Tuning a minibinder against a DUF4286 family protein

The target is a DUF4286 family protein from a Calditrichota bacterium, possibly a single domain of it. Its binding site is a helical surface bordered by a strand and a loop.

Target sequence: MIIYEVNLDIDRSIETEYASFMAHHIDEMLQFDGFESAEWFEREGEGNEKIACWTVHYHLRSMAELEHYFEHHAARMRSDGKNKFGDRFTANRRILRPINSGNKIDG

Starting binder, 64 residues: DRRRRELEALLKKARAMLRRLKRANEDPDVAVRAFRRWLKSYGKKKGIDPEIVREAFLQVMAEQ

The predicted pose of the binder on its target:
Amino acid sequence: MIIYEVNLDIDRSIETEYASFMAHHIDEMLQFDGFESAEWFEREGEGNEKIACWTVHYHLRSMAELEHYFEHHAARMRSDGKNKFGDRFTANRRILRPINSGNKIDG
Amino acid sequence: DRRRRELEALLKKARAMLRRLKRANEDPDVAVRAFRRWLKSYGKKKGIDPEIVREAFLQVMAEQ
Repeated sequence: MIIYEVNLDIDRSIETEYASFMAHHIDEMLQFDGFESAEWFEREGEGNEKIACWTVHYHLRSMAELEHYFEHHAARMRSDGKNKFGDRFTANRRILRPINSGNKIDG
Repeated sequence: DRRRRELEALLKKARAMLRRLKRANEDPDVAVRAFRRWLKSYGKKKGIDPEIVREAFLQVMAEQ
């Protein structure tokens, strides 16, 4: 299991319209093979009166499905937001692998 | 770290190649598929660990 993290900084002038777009976008993302769930957050302590700061975590079955998404779908999915909103948002992305550091290990 | 230095060198080439392929192809999906093919071939020719090639692909695509 891995997490595909998308960090968004969004001009508040488009915040409501972006939220409607994002709901549809997340639903479309979840139709891709291996995309099992999504969580949508506001980042605490970030942003201001002009900028909303959101993060989406997509939980994927494995890295292989993320590779497939990047190869076949990501360019189109990213174009959708850029075409609609131009420079009124930015995106920053990370890939997170779980570390088993919080579990007790007998041995 | 030798592995990190090799990855950084590959990332420089990969970023430049993807930029070139996006300029050459109106369809960004075509550009990405050509990029994936080029990166695999380049890594094989240079004897680069396939896991480093995979990491470079993932990192470049996440940056887009």

The binder's second and third helices face the target's helical stretch from Met63 to Arg78, with target Arg93, Ile95 and Arg97 alongside. Each step makes one or more replacements in the binder and compares the result with the reference, the leading design at that point. All structures, gains, losses and ties described here are computed, not measured.

The first step is F57E. Phe57, in the third helix, rests against target Glu67, Phe70 and Glu71. The replacement is predicted to be strongly deleterious, and the binder can no longer be placed reliably. Glutamate probably fails both by removing a broad nonpolar surface and by bringing negative charge between acidic residues.

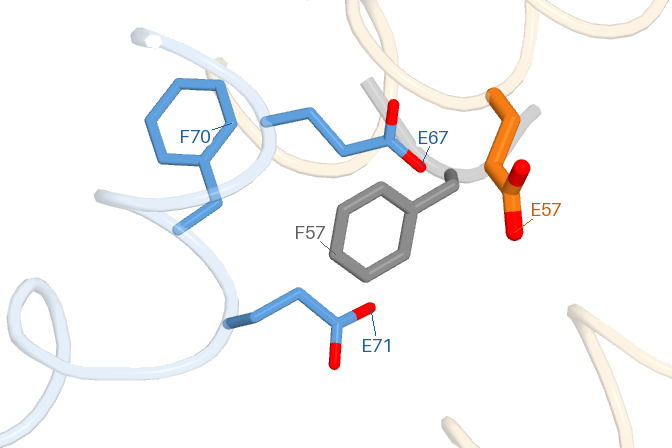
F57E beside target Glu67, Phe70 and Glu71, with the old side chain gray, the new one orange and the target's residues blue. The close-ups each come from a single predicted structure, whose polar contacts are dashed; a bond that most other predictions lack is treated as absent in the text.

Next comes R33N, in the second helix, where Arg33 only grazes target Glu71 and His72. The predicted effect is deleterious. Asn33 keeps just a faint contact with Glu71, perhaps because it is too short to reach farther.

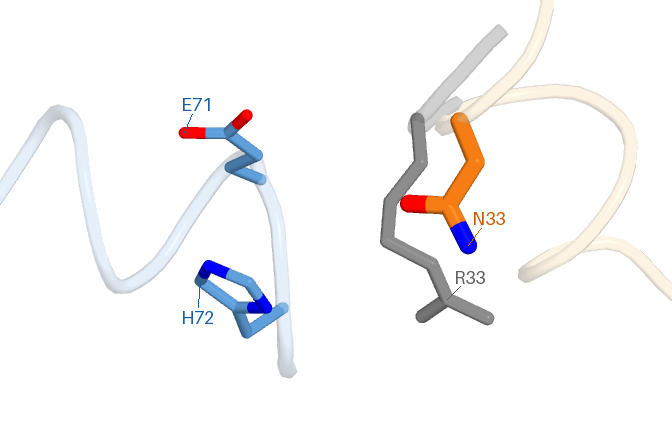
R33N with target Glu71 and His72.

Step three combines D29T, A62V and Q64V. Asp29, in the second helix, lightly touches target His72, His73, Ala75 and Arg76. Ala62, in the third, skims target Phe70, Arg78 and Arg93, while the terminal Gln64 makes a backbone hydrogen bond with that Arg93. Together the replacements are predicted to be beneficial, and this design becomes the reference. Val62 settles against target Phe70, Arg93 and Ile95, whereas Thr29 remains peripheral and Val64 lacks the hydrogen bond. Better filling of the space around position 62 is a plausible explanation, but no replacement can take the credit alone.

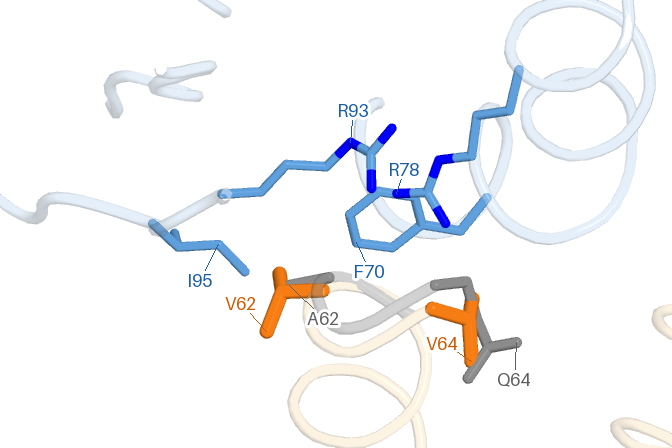
A62V and Q64V with target Phe70, Arg78, Arg93 and Ile95.

F57R puts a positive charge in place of the ring lying on target Glu67, Phe70 and Glu71. It is predicted to be deleterious. Arg57 forms a salt bridge with Glu67, and binder Arg33 gains a hydrogen bond to target His72. However, the ring's packing is gone and binder Arg54 loses its own hold on Glu67, so the new charge pair seems a poor trade.

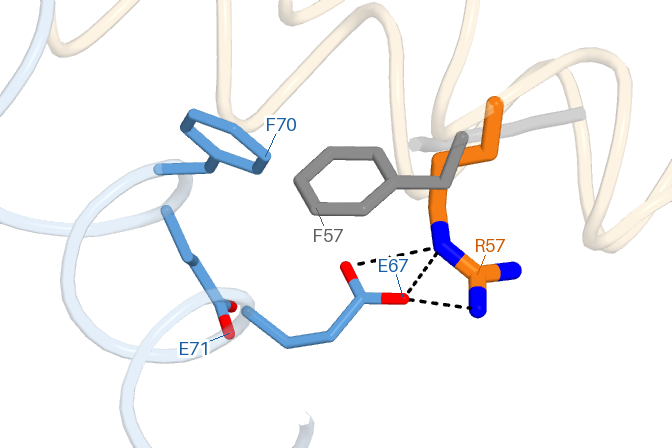
F57R with target Glu67, Phe70 and Glu71.

F57K offers a different positive side chain at the same spot, where Phe57 covers target Phe70 and the flanking glutamates. Here the prediction is strongly deleterious, with no dependable binding arrangement. Complementary charge apparently cannot stand in for the ring.

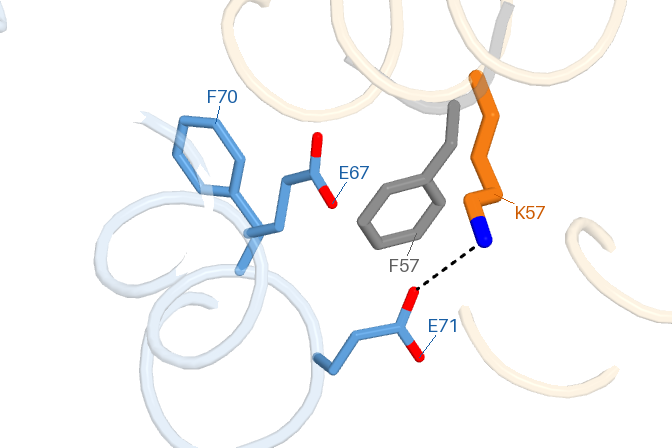
F57K with target Glu67, Phe70 and Glu71.

With F57L, an aliphatic side chain replaces the ring that meets target Glu67, Phe70 and Glu71. This is predicted to be strongly deleterious, and the binder's placement is again uncertain. Being nonpolar is evidently not enough, and the size and flat shape of phenylalanine probably matter.

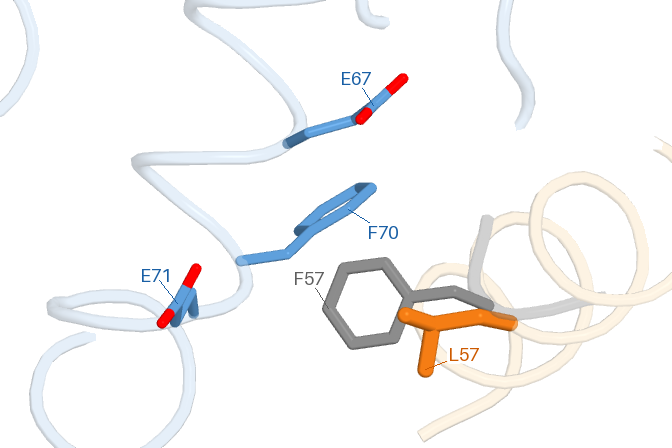
F57L with target Glu67, Phe70 and Glu71.

V64Q restores the original terminal residue, in place of a valine that brushes target Arg78 and Arg93. The reversal is predicted to be beneficial and gives a new reference, which retains Thr29 and Val62. Gln64 touches the same arginines only lightly in this model, while binder Arg33 now leans on target Glu71. The local contacts do not explain the gain, but it suggests that the benefit in step three came from D29T, A62V or both.

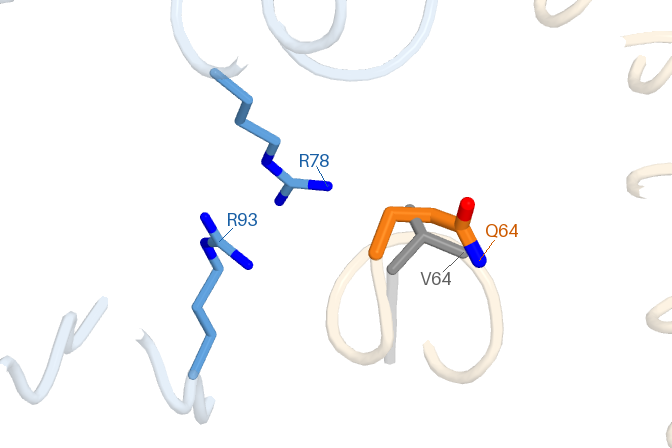
V64Q with target Arg78 and Arg93.

F57Y adds a hydroxyl to the ring seated against target Glu67, Phe70 and Glu71. Its predicted effect is strongly deleterious. Tyr57 still meets Glu67 and Phe70, but neither it nor binder Arg36 packs against Glu71. The spot may have no room for an extra polar group.

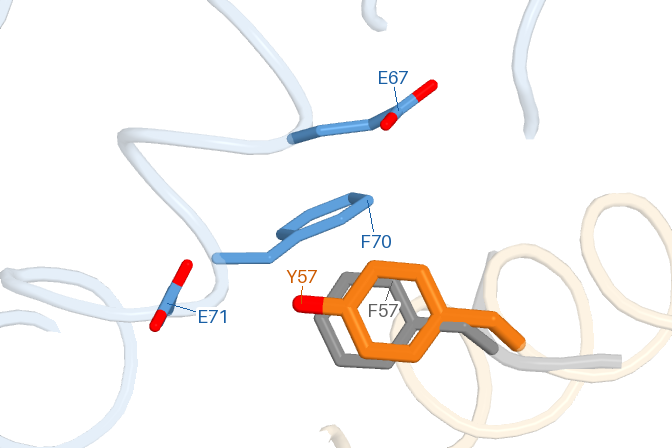
F57Y with target Glu67, Phe70 and Glu71.

R36D reverses a charge in the second helix, where Arg36 forms salt bridges with target Glu67 and Glu71 and lies along the latter. A strongly deleterious effect is predicted. Asp36 still contacts Glu71, but now sets like charges together, and binder Arg33 loses its packing there. Attraction has most likely turned into repulsion.

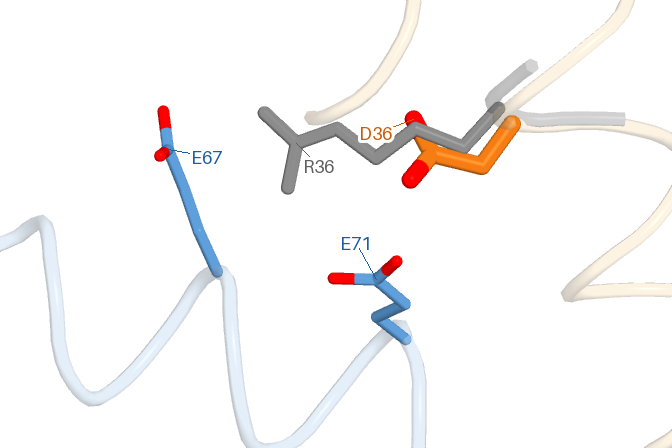
R36D with target Glu67 and Glu71.

R33Q changes the arginine that now rests on target Glu71. This replacement is predicted to be beneficial and is carried into the reference. Gln33 keeps that contact and adds a hydrogen bond to target His72. Glutamine is one methylene longer than the asparagine tried earlier, which may let its amide reach the histidine.

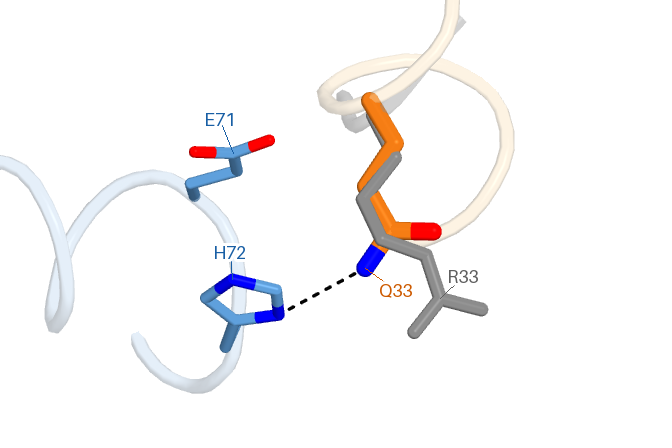
R33Q with target Glu71 and His72.

R54K alters a third-helix arginine that lies against target Met63 and Glu67, forms a salt bridge with Glu67 and sits near the like-charged target Arg97. The change is predicted to be neutral, so Arg54 stays. Lys54 keeps only the packing with Glu67. Losing the other favorable contacts may be offset by less repulsion from Arg97.

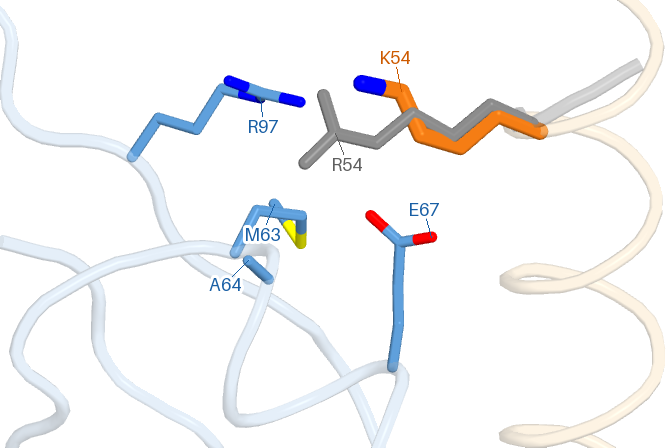
R54K with target Met63, Ala64, Glu67 and Arg97.

The next step joins F57W, V62E and Q64G. In the reference, Phe57 spans target Glu67, Phe70 and Glu71, Val62 sits against target Phe70, Arg93 and Ile95, and Gln64 is modelled with its backbone hydrogen bond to Arg93. The combination is predicted to be strongly deleterious. Trp57 retains only Glu71. Glu62 touches Ile95 and makes a backbone hydrogen bond with Arg93, which Gly64 no longer does. Binder Arg54 also stops packing against target Met63 and Glu67. Uncovering Phe70 is a likely cost, though the blame cannot be divided among the replacements.

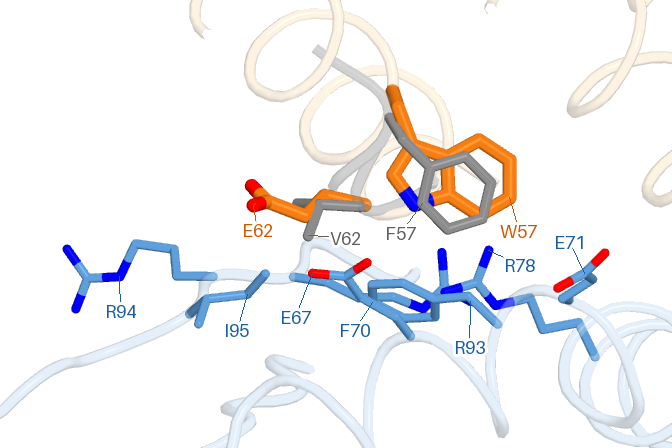
V62E and F57W with target Glu67, Phe70, Glu71, Arg93 and Ile95.

L58F enlarges a third-helix leucine nestled among target Met63, Glu67, Phe70 and Ile95. The prediction is neutral, and the reference keeps Leu58. Phe58 holds those contacts and also reaches target Leu66, but binder Arg54 loses its packing with Met63 and Glu67. The larger ring seems to gain about as much as it costs its neighbor.

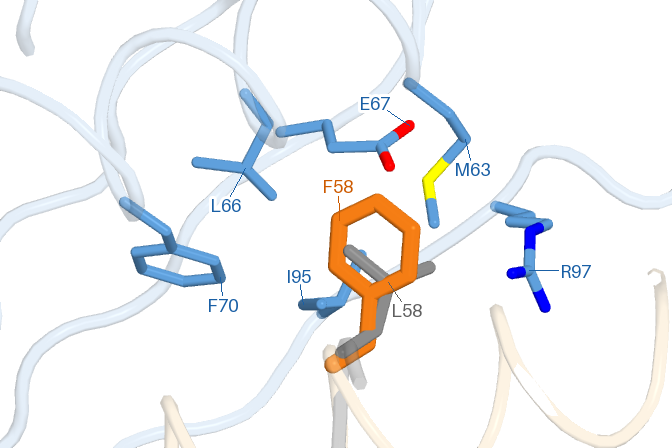
L58F with target Met63, Leu66, Glu67, Phe70 and Ile95.

T29W places a bulky ring where Thr29 now rests against target His72. This is predicted to be neutral and is not kept. Trp29 hydrogen-bonds to the backbone of His72, binder Gln33 switches its hydrogen bond from His72 to the backbone of target Glu71, and binder Val62 reaches target Tyr4 and Arg94. Meanwhile, binder Pro28 and Leu58 lose target Ala75 and Ile95, respectively. The interface appears to rearrange without net gain.

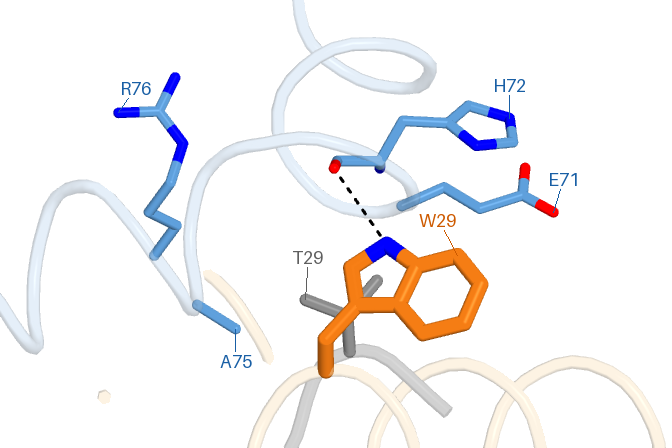
T29W with target Glu71, His72, Ala75 and Arg76.

Q33Y replaces the glutamine that touches target Glu71 and hydrogen-bonds to target His72. It comes out as deleterious in the prediction. Tyr33 keeps both interactions and also lies against His72, but binder Thr29 loses its contact with that histidine. The ring may crowd this edge, so the hydrogen bond alone does not make a residue suitable here.

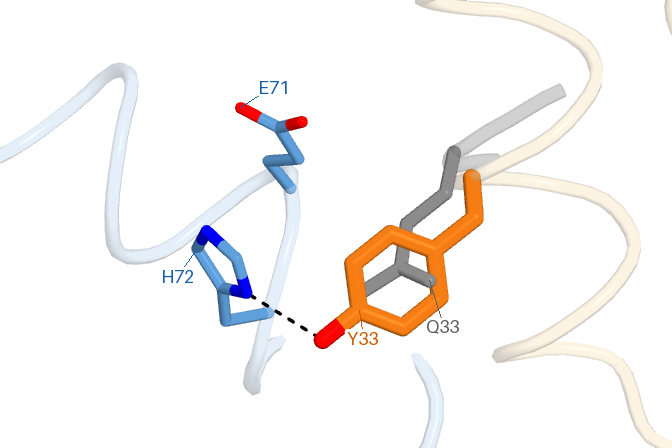
Q33Y with target Glu71 and His72.

P28A, T29F and R36L are made together in the second helix. Pro28 rests on target Ala75, Thr29 on target His72, and Arg36 pairs with target Glu67 and Glu71. The set is predicted to be strongly deleterious, leaving no trustworthy placement. Loss of the Arg36 salt bridges is a reasonable suspect, given R36D, but the other replacements may contribute.

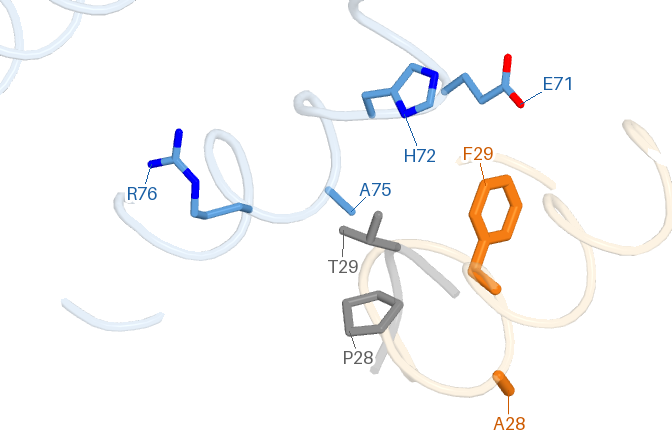
T29F and P28A, laid onto the earlier design's pose, with target Glu71, His72, Ala75 and Arg76.

The best design overall is the reference established by R33Q. It differs from the start by D29T, R33Q and A62V, is predicted to be far better, and has a confidently modelled interface.

Final binder: DRRRRELEALLKKARAMLRRLKRANEDPTVAVQAFRRWLKSYGKKKGIDPEIVREAFLQVMVEQ

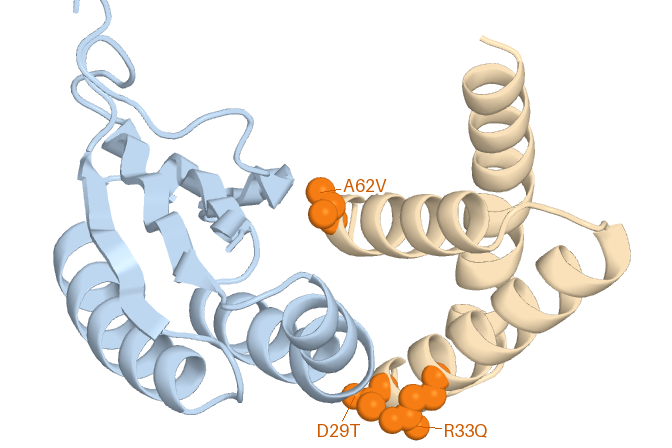
The final complex, with the target pale blue, the binder pale orange and the side chains that differ from the start as orange spheres.

The predictions favor a nonpolar core around target Phe70, bordered by well-matched polar groups. Binder position 57 needs phenylalanine: charged residues, leucine and tyrosine all do worse, as does the combination containing tryptophan. Position 58 accepts leucine or phenylalanine. Met61 and Val62 complete the cover over Phe70, with the valine also reaching target Ile95, although its benefit is never separated from that of Thr29.

Around that core, the predictions favor arginine at binder position 36, facing target Glu67 and Glu71, while position 54 takes arginine or lysine. Position 33 does best with glutamine, which reaches target His72, and less well with shorter asparagine or bulkier tyrosine. Glutamine is preferred to valine at position 64, and extra bulk at 29 brings no advantage. Above all, they argue against altering Phe57 or placing negative charge opposite the target's Glu67 and Glu71.